# Side-chain changes in a minibinder against polyketide cyclase/dehydrase

Target, polyketide cyclase/dehydrase: MEQATSQIPASPDAIRHALLDALSLPEWNEAFLSIDGPARPTVGTPYALRVRPGFTGTLVYTVIEPDRVEMEWDVPGFHETGSWTLGPTGRVTHAFAQTGPLATVLRPAYRGIAAVRLDRLANRLAQLTRAA

Starting minibinder: ILEFIERVLEELEEIKKKSSPEKQKEIQEIIEDFRPAKKELKYLIKKGLASKKMLDAIEDVLSDRFDYLKDKLERN

Structure prediction before any mutation:
Amino acid sequence: MEQATSQIPASPDAIRHALLDALSLPEWNEAFLSIDGPARPTVGTPYALRVRPGFTGTLVYTVIEPDRVEMEWDVPGFHETGSWTLGPTGRVTHAFAQTGPLATVLRPAYRGIAAVRLDRLANRLAQLTRAA
Amino acid sequence: ILEFIERVLEELEEIKKKSSPEKQKEIQEIIEDFRPAKKELKYLIKKGLASKKMLDAIEDVLSDRFDYLKDKLERN
């Protein structure tokens, strides 16, 4: 399990909204090429996921709460479980674990990625705030 | 792919030498992750479980991560 914490200058509601915008996840998550499914996620609904460079997989939200979002995704040989915990002032903790033979091979690529993902989420939120 | 990994490890050692103690620890952890990664990769290749497409994909992902890491560590 790996985790990182960052202070994101956005409201908890805005942060949560970005996490729940499933169809836009590829715009900031480094692994995702595309995702297809309902615009509004519900727990257990499978999304069709494409992961670079072109693996096909599935993403599912497993927890959707005011201060916590959890999701899982996989491609052949690789499974990730992850959580995003939201504090009242925009403090966000992202934790994840990866399993499978492909995850072992790719571990050097994913060490430290929780902080990268938080930085990219923060940049996404800053972009959305300025887009008017 | 194995030759690519060896080149990445050589570059990581060079970057580590130039880095702050905090960054050296981060880089060392990545270097150490390559040991089980190489072992698993060799196993998959030996057993015929790694297609050329899978091997190319692995190299692409590692290359992207290394490029990002190199860029991050060379600026503040």
């Amino acid at each position: 399990m790996e985790q990182a914490t960052s202070q994101i200058p956005a409201s908890p509601d805005a942060i949560r909204h970005a996490l729940l915008d499933a169809l836009s996840l590829p715009e900031w998550n480094e692994a995702f090429l595309s995702i297809d499914g309902p615009a509004r996620p519900t727990v257990g609904t499978p999304y069709a996921l494409r992961v670079r460079p072109g693996f096909t997989g599935t993403l599912v939200y497993t927890v959707i709460e005011p201060d916590r979002v959890e999701m899982e995704w996989d491609v052949p040989g690789f499974h990730e479980t992850g959580s995003w915990t939201l504090g009242p002032t925009g403090r966000v903790t992202h934790a994840f674990a990866q399993t499978g033979p492909l995850a072992t091979v790719l571990r050097p690529a994913y060490r430290g990625i929780a902080a990268v993902r938080l930085d990219r989420l923060a940049n996404r939120l800053a972009q959305l705030t300025r887009a008017a | 792919i194995l030759e690519f990994i060896e080149r990445v490890l050589e570059e990581l050692e060079e970057i580590k030498k130039k880095s702050s103690p905090e960054k050296q620890k981060e880089i060392q952890e990545i270097i150490e992750d390559f040991r089980p990664a190489k072992k698993e990769l060799k196993y998959l290749i030996k057993k015929g479980l790694a297609s050329k497409k899978m091997l190319d994909a692995i190299e692409d992902v590692l290359s992207d991560r290394f490029d990002y890491l190199k860029d991050k560590l060379e600026r503040n």

All structures and binding outcomes here were computed, not measured.

## Trial 1: Leu29 and Glu62

With leucine in place of the binder's Glu29 and glutamate in place of Leu62, computed binding stayed about level. Leu29 still touched target Arg111 but could not form the salt bridge, and Glu62 only grazed target Ala109, where leucine had packed. The starting design remained the parent.

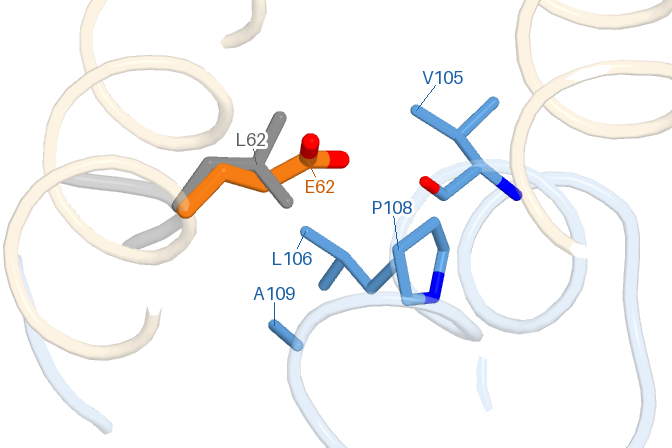
Glutamate (orange) in place of binder Leu62 (gray), with target Val105, Leu106, Pro108 and Ala109 (blue). Dashes in these pictures mark polar contacts in a single prediction; only those that persist from model to model count as bonds in the text.

## Trial 2: Gly36 and Met40

Glycine in place of Pro36 and methionine in place of Glu40 sent computed binding up. Position 36 remained peripheral, while Met40 met the same target residues as glutamate: Pro101, Thr104 and Val105. An uncharged chain may suit this largely nonpolar patch, though removing a helix proline could also have helped. Binder Leu41 gained contact with target Val105, while some packing on target Arg111 and Phe55 disappeared. This became the parent.

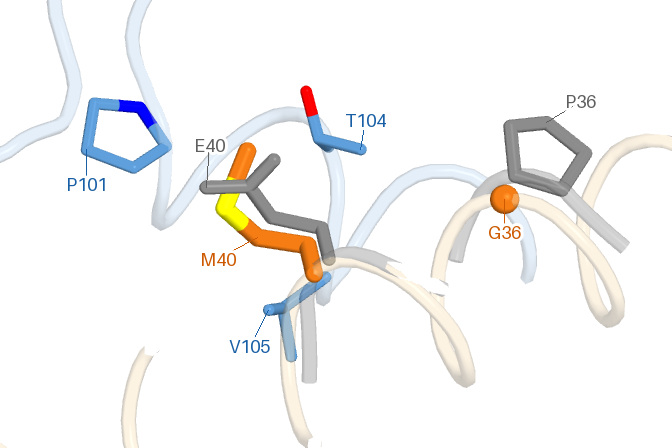
Methionine and glycine in place of binder Glu40 and Pro36, with target Pro101, Thr104 and Val105.

## Trial 3: Leu57 and Met65

With leucine in place of Ala57 and methionine in place of Arg65, computed binding went down. Leu57 simply kept alanine's contact with target Pro53. Met65 lay against target Pro108 and Ala109 but could not supply arginine's hydrogen bonds to the target backbone at Pro108 and Arg111, a plausible cost. Neither change was kept.

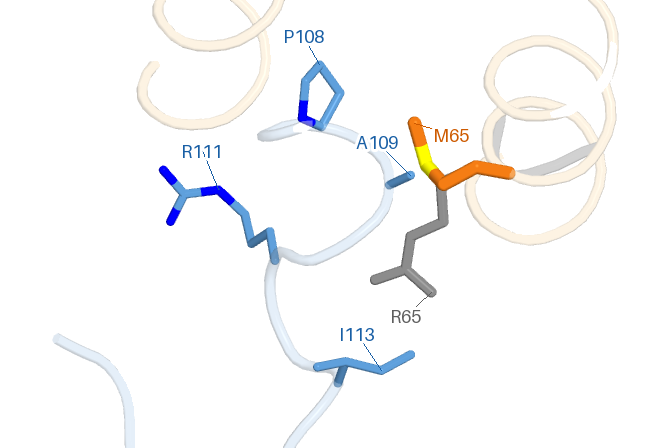
Methionine in place of binder Arg65, with target Pro108, Ala109 and Arg111.

## Trial 4: Ser29 and Tyr40

Serine in place of Glu29 and tyrosine in place of Met40 drove computed binding far down, so the parent stayed. The variant could not be placed reliably on the target. Serine was probably too short to reach target Arg111, glutamate's salt-bridge partner, and a rigid ring may have fitted poorly where methionine lay.

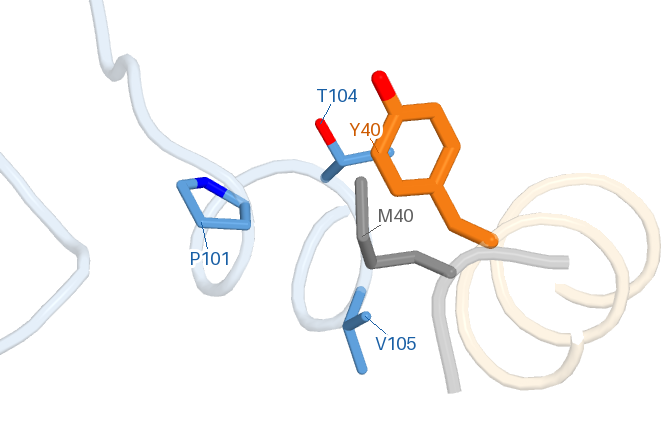
Tyrosine in place of binder Met40, with target Pro101, Thr104 and Val105.

## Trial 5: Phe41 and Tyr61

This trial put phenylalanine in place of Leu41 and tyrosine in place of Val61, and computed binding fell. Phe41 retained contact with target Val105. Tyr61 added target Arg52 and Ala109 to valine's partners, Pro53 and Leu106, while a hydrogen bond from binder Arg65 moved along the target backbone from Arg111 to Ala109. The extra bulk may have disturbed the fit. Both changes were dropped.

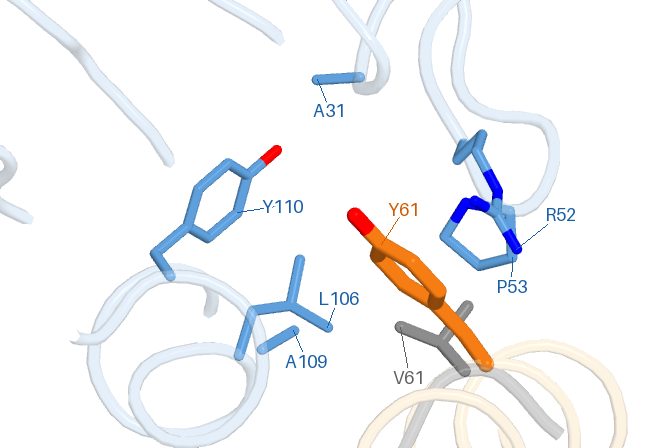
Tyrosine in place of binder Val61, with target Arg52, Pro53, Leu106 and Ala109.

## Trial 6: Ser37 and Gln40

Serine in place of Ala37 and glutamine in place of Met40 left computed binding essentially unchanged. Ser37 kept alanine's packing and added a hydrogen bond to the backbone of target Val105, while Gln40 covered methionine's patch. A new hydrogen bond often only repays the cost of displacing water. The parent was retained.

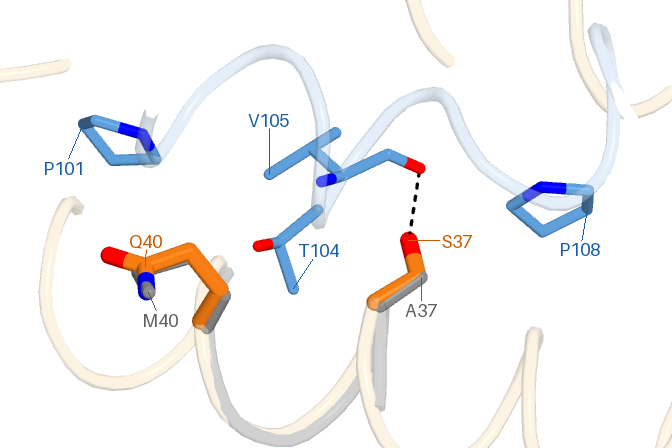
Glutamine and serine in place of binder Met40 and Ala37, with target Pro101, Thr104, Val105 and Pro108.

## Trial 7: Phe33, Ser37 and Trp57

With phenylalanine in place of Asp33, serine in place of Ala37 and tryptophan in place of Ala57, computed binding dropped sharply. No trustworthy arrangement emerged. Losing aspartate's salt bridge to target Arg111 or crowding target Pro53 with tryptophan seemed likelier causes than the previously tolerated serine. The parent stood.

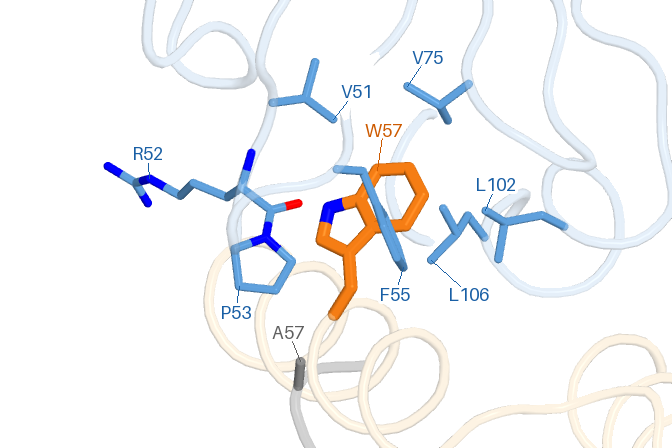
Tryptophan in place of binder Ala57, with target Arg52, Pro53 and Phe55.

## Trial 8: Leu37 and Phe44

Leucine in place of Ala37 and phenylalanine in place of Leu44 brought computed binding far down, and both were discarded. The new contacts were uncertain. Alanine had nestled against target Val105 and Pro108, perhaps leaving no room for leucine, although enlarging Leu44, which had only brushed Val105, may also have mattered.

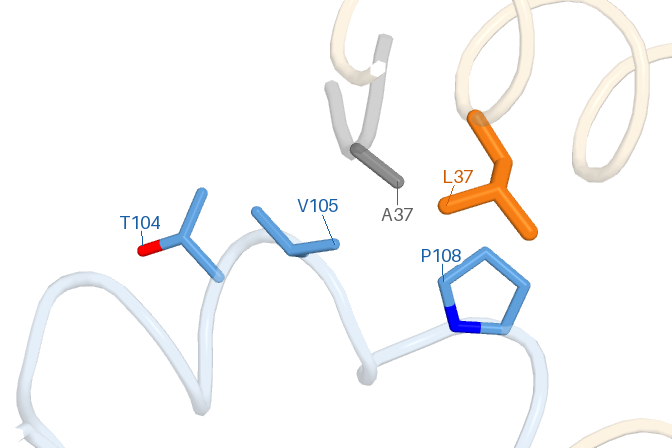
Leucine in place of binder Ala37, with target Thr104, Val105 and Pro108.

## Trial 9: His29 and Gly57

With histidine in place of Glu29 and glycine in place of Ala57, computed binding went up. His29 rested against target Arg111 without the former salt bridge, and Gly57 gave up most of alanine's contact with target Pro53. Meanwhile, binder Ile58 gained contact with target Leu106, and binder Val61 with target Arg52. Removing a methyl group may have let that helix settle differently. This became the parent.

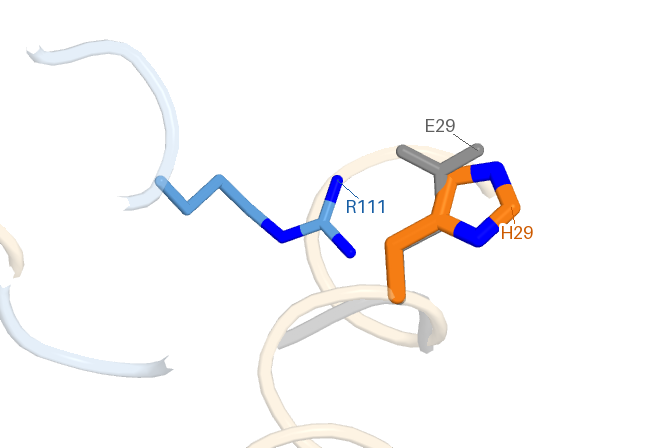
Histidine in place of binder Glu29, with target Arg111.

## Trial 10: Glu33, Ile57 and Tyr61

Glutamate in place of Asp33, isoleucine in place of Gly57 and tyrosine in place of Val61 sent computed binding steeply down. Glu33 preserved aspartate's contacts, Ile57 met target Pro53, and Tyr61 added target Leu106 and Ala109. However, binder His29, Ile58 and Leu62 each lost packing, suggesting that the larger residues displaced other parts of the interface. None was kept.

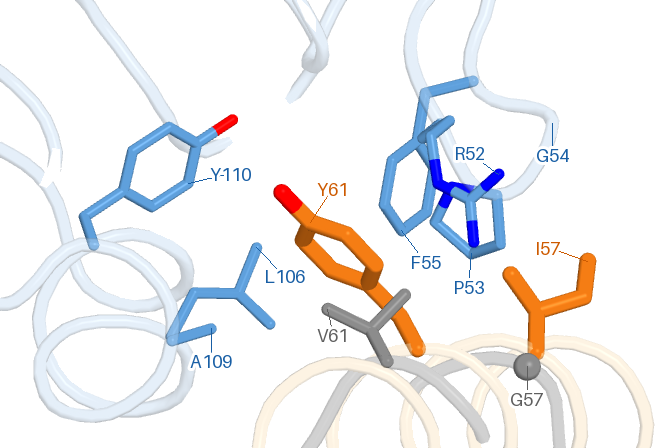
Tyrosine and isoleucine in place of binder Val61 and Gly57, with target Arg52, Pro53, Leu106 and Ala109.

## Trial 11: Ala57, Leu61 and Phe65

This trial put alanine in place of Gly57, leucine in place of Val61 and phenylalanine in place of Arg65, and computed binding went down. Ala57 regained contact with target Pro53, and Leu61 kept valine's partners. Phe65 lacked arginine's hydrogen bond to the backbone of target Arg111, and binder Asp64 lost its salt bridge to target Arg52. These polar losses may have outweighed the added packing. The parent stayed.

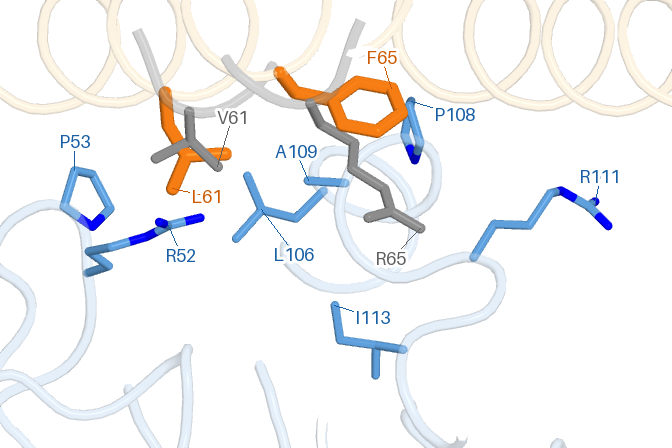
Phenylalanine and leucine in place of binder Arg65 and Val61, with target Arg52, Pro53, Pro108 and Ala109.

## Trial 12: Gln29 and Val41

With glutamine in place of His29 and valine in place of Leu41, computed binding hardly moved. Gln29 still lay against target Arg111 and Val41 against target Val105, suggesting some latitude at both positions. Neither change was carried forward.

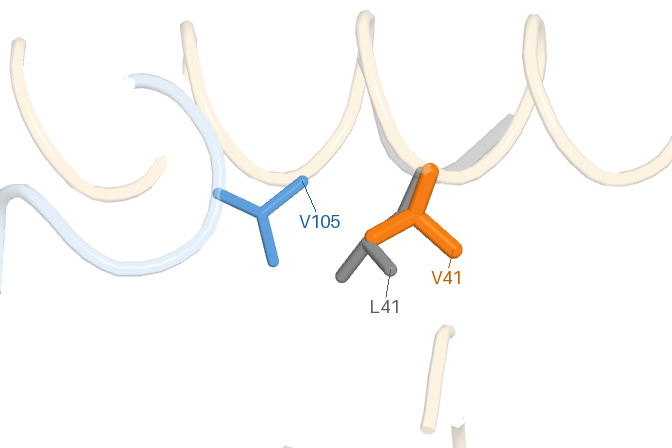
Valine in place of binder Leu41, with target Val105.

## Trial 13: Tyr54 and Met62

Tyrosine in place of Met54 and methionine in place of Leu62 lowered computed binding greatly. Tyr54 kept target Phe55 as a partner and added Leu102, while Met62 kept target Pro108 and added Val105. The contacts did not explain the drop. The parent was retained.

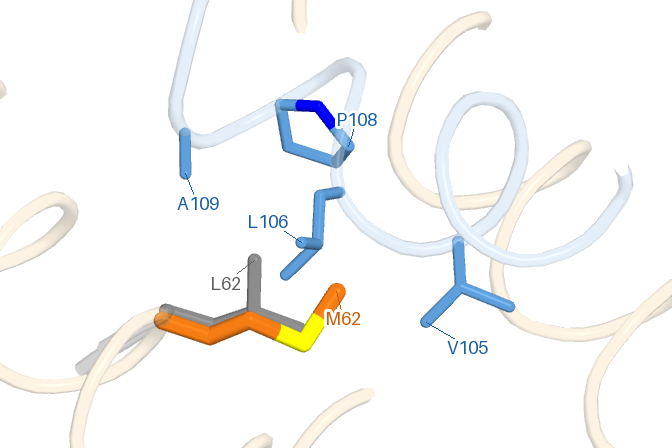
Methionine in place of binder Leu62, with target Val105 and Pro108.

## Trial 14: Lys62 and Tyr65

With lysine in place of Leu62 and tyrosine in place of Arg65, computed binding plunged, and both were dropped. The binder's position was unresolved. Lysine may have brought a charge to the nonpolar spot beside target Pro108, and tyrosine probably could not reproduce arginine's hydrogen bond to the target backbone.

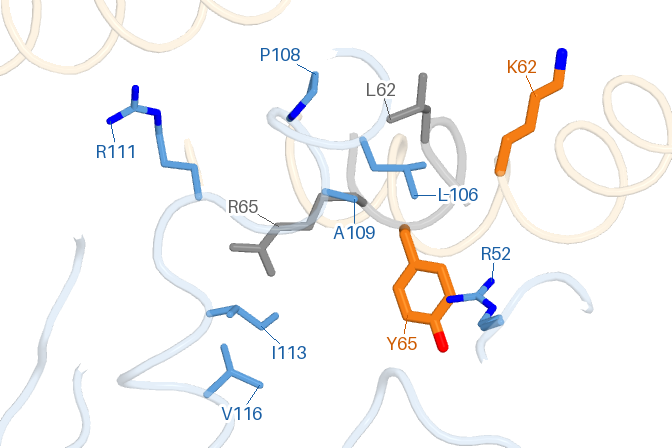
Tyrosine and lysine in place of binder Arg65 and Leu62, overlaid on the parent's pose, with target Pro108, Ala109 and Arg111.

## Trial 15: Ile33 and Gly41

Isoleucine in place of Asp33 and glycine in place of Leu41 took computed binding far down. Ile33 touched target Arg107, Pro108 and Arg111 but forfeited the salt bridge to Arg111, and Gly41 scarcely reached leucine's partner, target Val105. The missing charge, a helix loosened by glycine, or both could have been responsible. The parent stood.

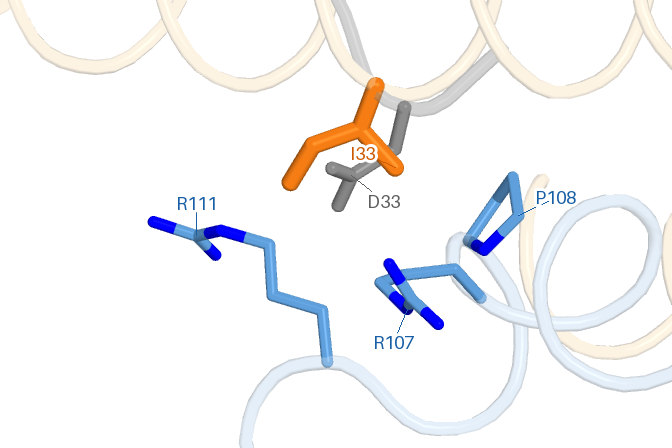
Isoleucine in place of binder Asp33, with target Arg107, Pro108 and Arg111.

## Trial 16: Glu29, Tyr34 and Ala41

With glutamate in place of His29, tyrosine in place of Phe34 and alanine in place of Leu41, computed binding rose. Glu29 restored the salt bridge to target Arg111, Tyr34 kept a ring against target Pro108, and Ala41 only skimmed target Val105. Binder Ile58 and Val61 gained contacts with target Phe55 and Leu106, respectively. Charge pairing and repacking may both have helped, but no change was isolated. All three were kept.

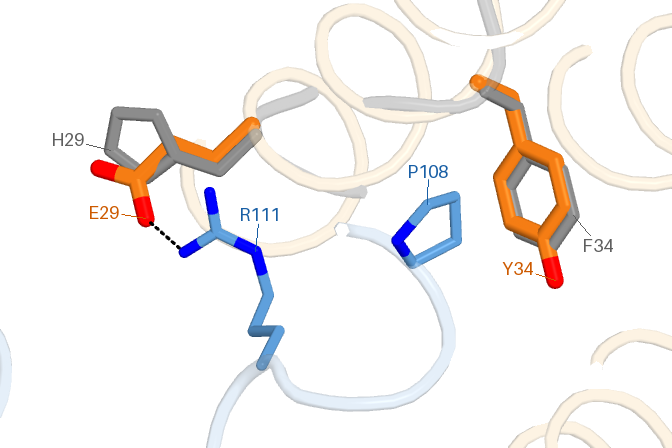
Glutamate and tyrosine in place of binder His29 and Phe34, with target Pro108 and Arg111.

## The final design and what the target favored

The best design came from trial 16, with computed binding far above the start. It differed from the starting binder by Tyr34, Gly36, Met40, Ala41 and Gly57.

Final minibinder: ILEFIERVLEELEEIKKKSSPEKQKEIQEIIEDYRGAKKMAKYLIKKGLASKKMLDGIEDVLSDRFDYLKDKLERN

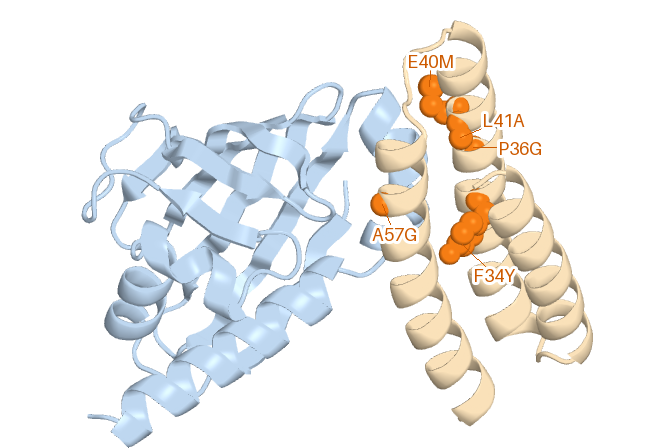
The final complex, with the target pale blue, the binder pale orange and side chains that differ from the start as orange spheres.

The predictions favored two binder helices covering a nonpolar surface edged by arginines. On one helix, they favored a small residue at 37 against target Val105 and Pro108, an aromatic ring at 34, and a flexible, uncharged chain at 40. On the other, Met54, Ile58, Val61 and Leu62 supplied moderately sized nonpolar chains against target Pro53, Phe55 and the helix running through Leu102 to Ala109, with minimal bulk at binder position 57.

Around that core, the predictions favored an acid at binder position 33 for target Arg111, and binder Arg65 for hydrogen bonding to the target backbone. Binder Asp64 paired with target Arg52 but was never varied, while binder positions 29 and 41 accepted several side chains.

Because changes always came in groups, these preferences remain inferences. The predictions argued against large residues at binder positions 37, 57 and 61, tyrosine at 40 or 54, nonpolar residues at 33, and replacing Arg65, even where the new side chain touched more of the target.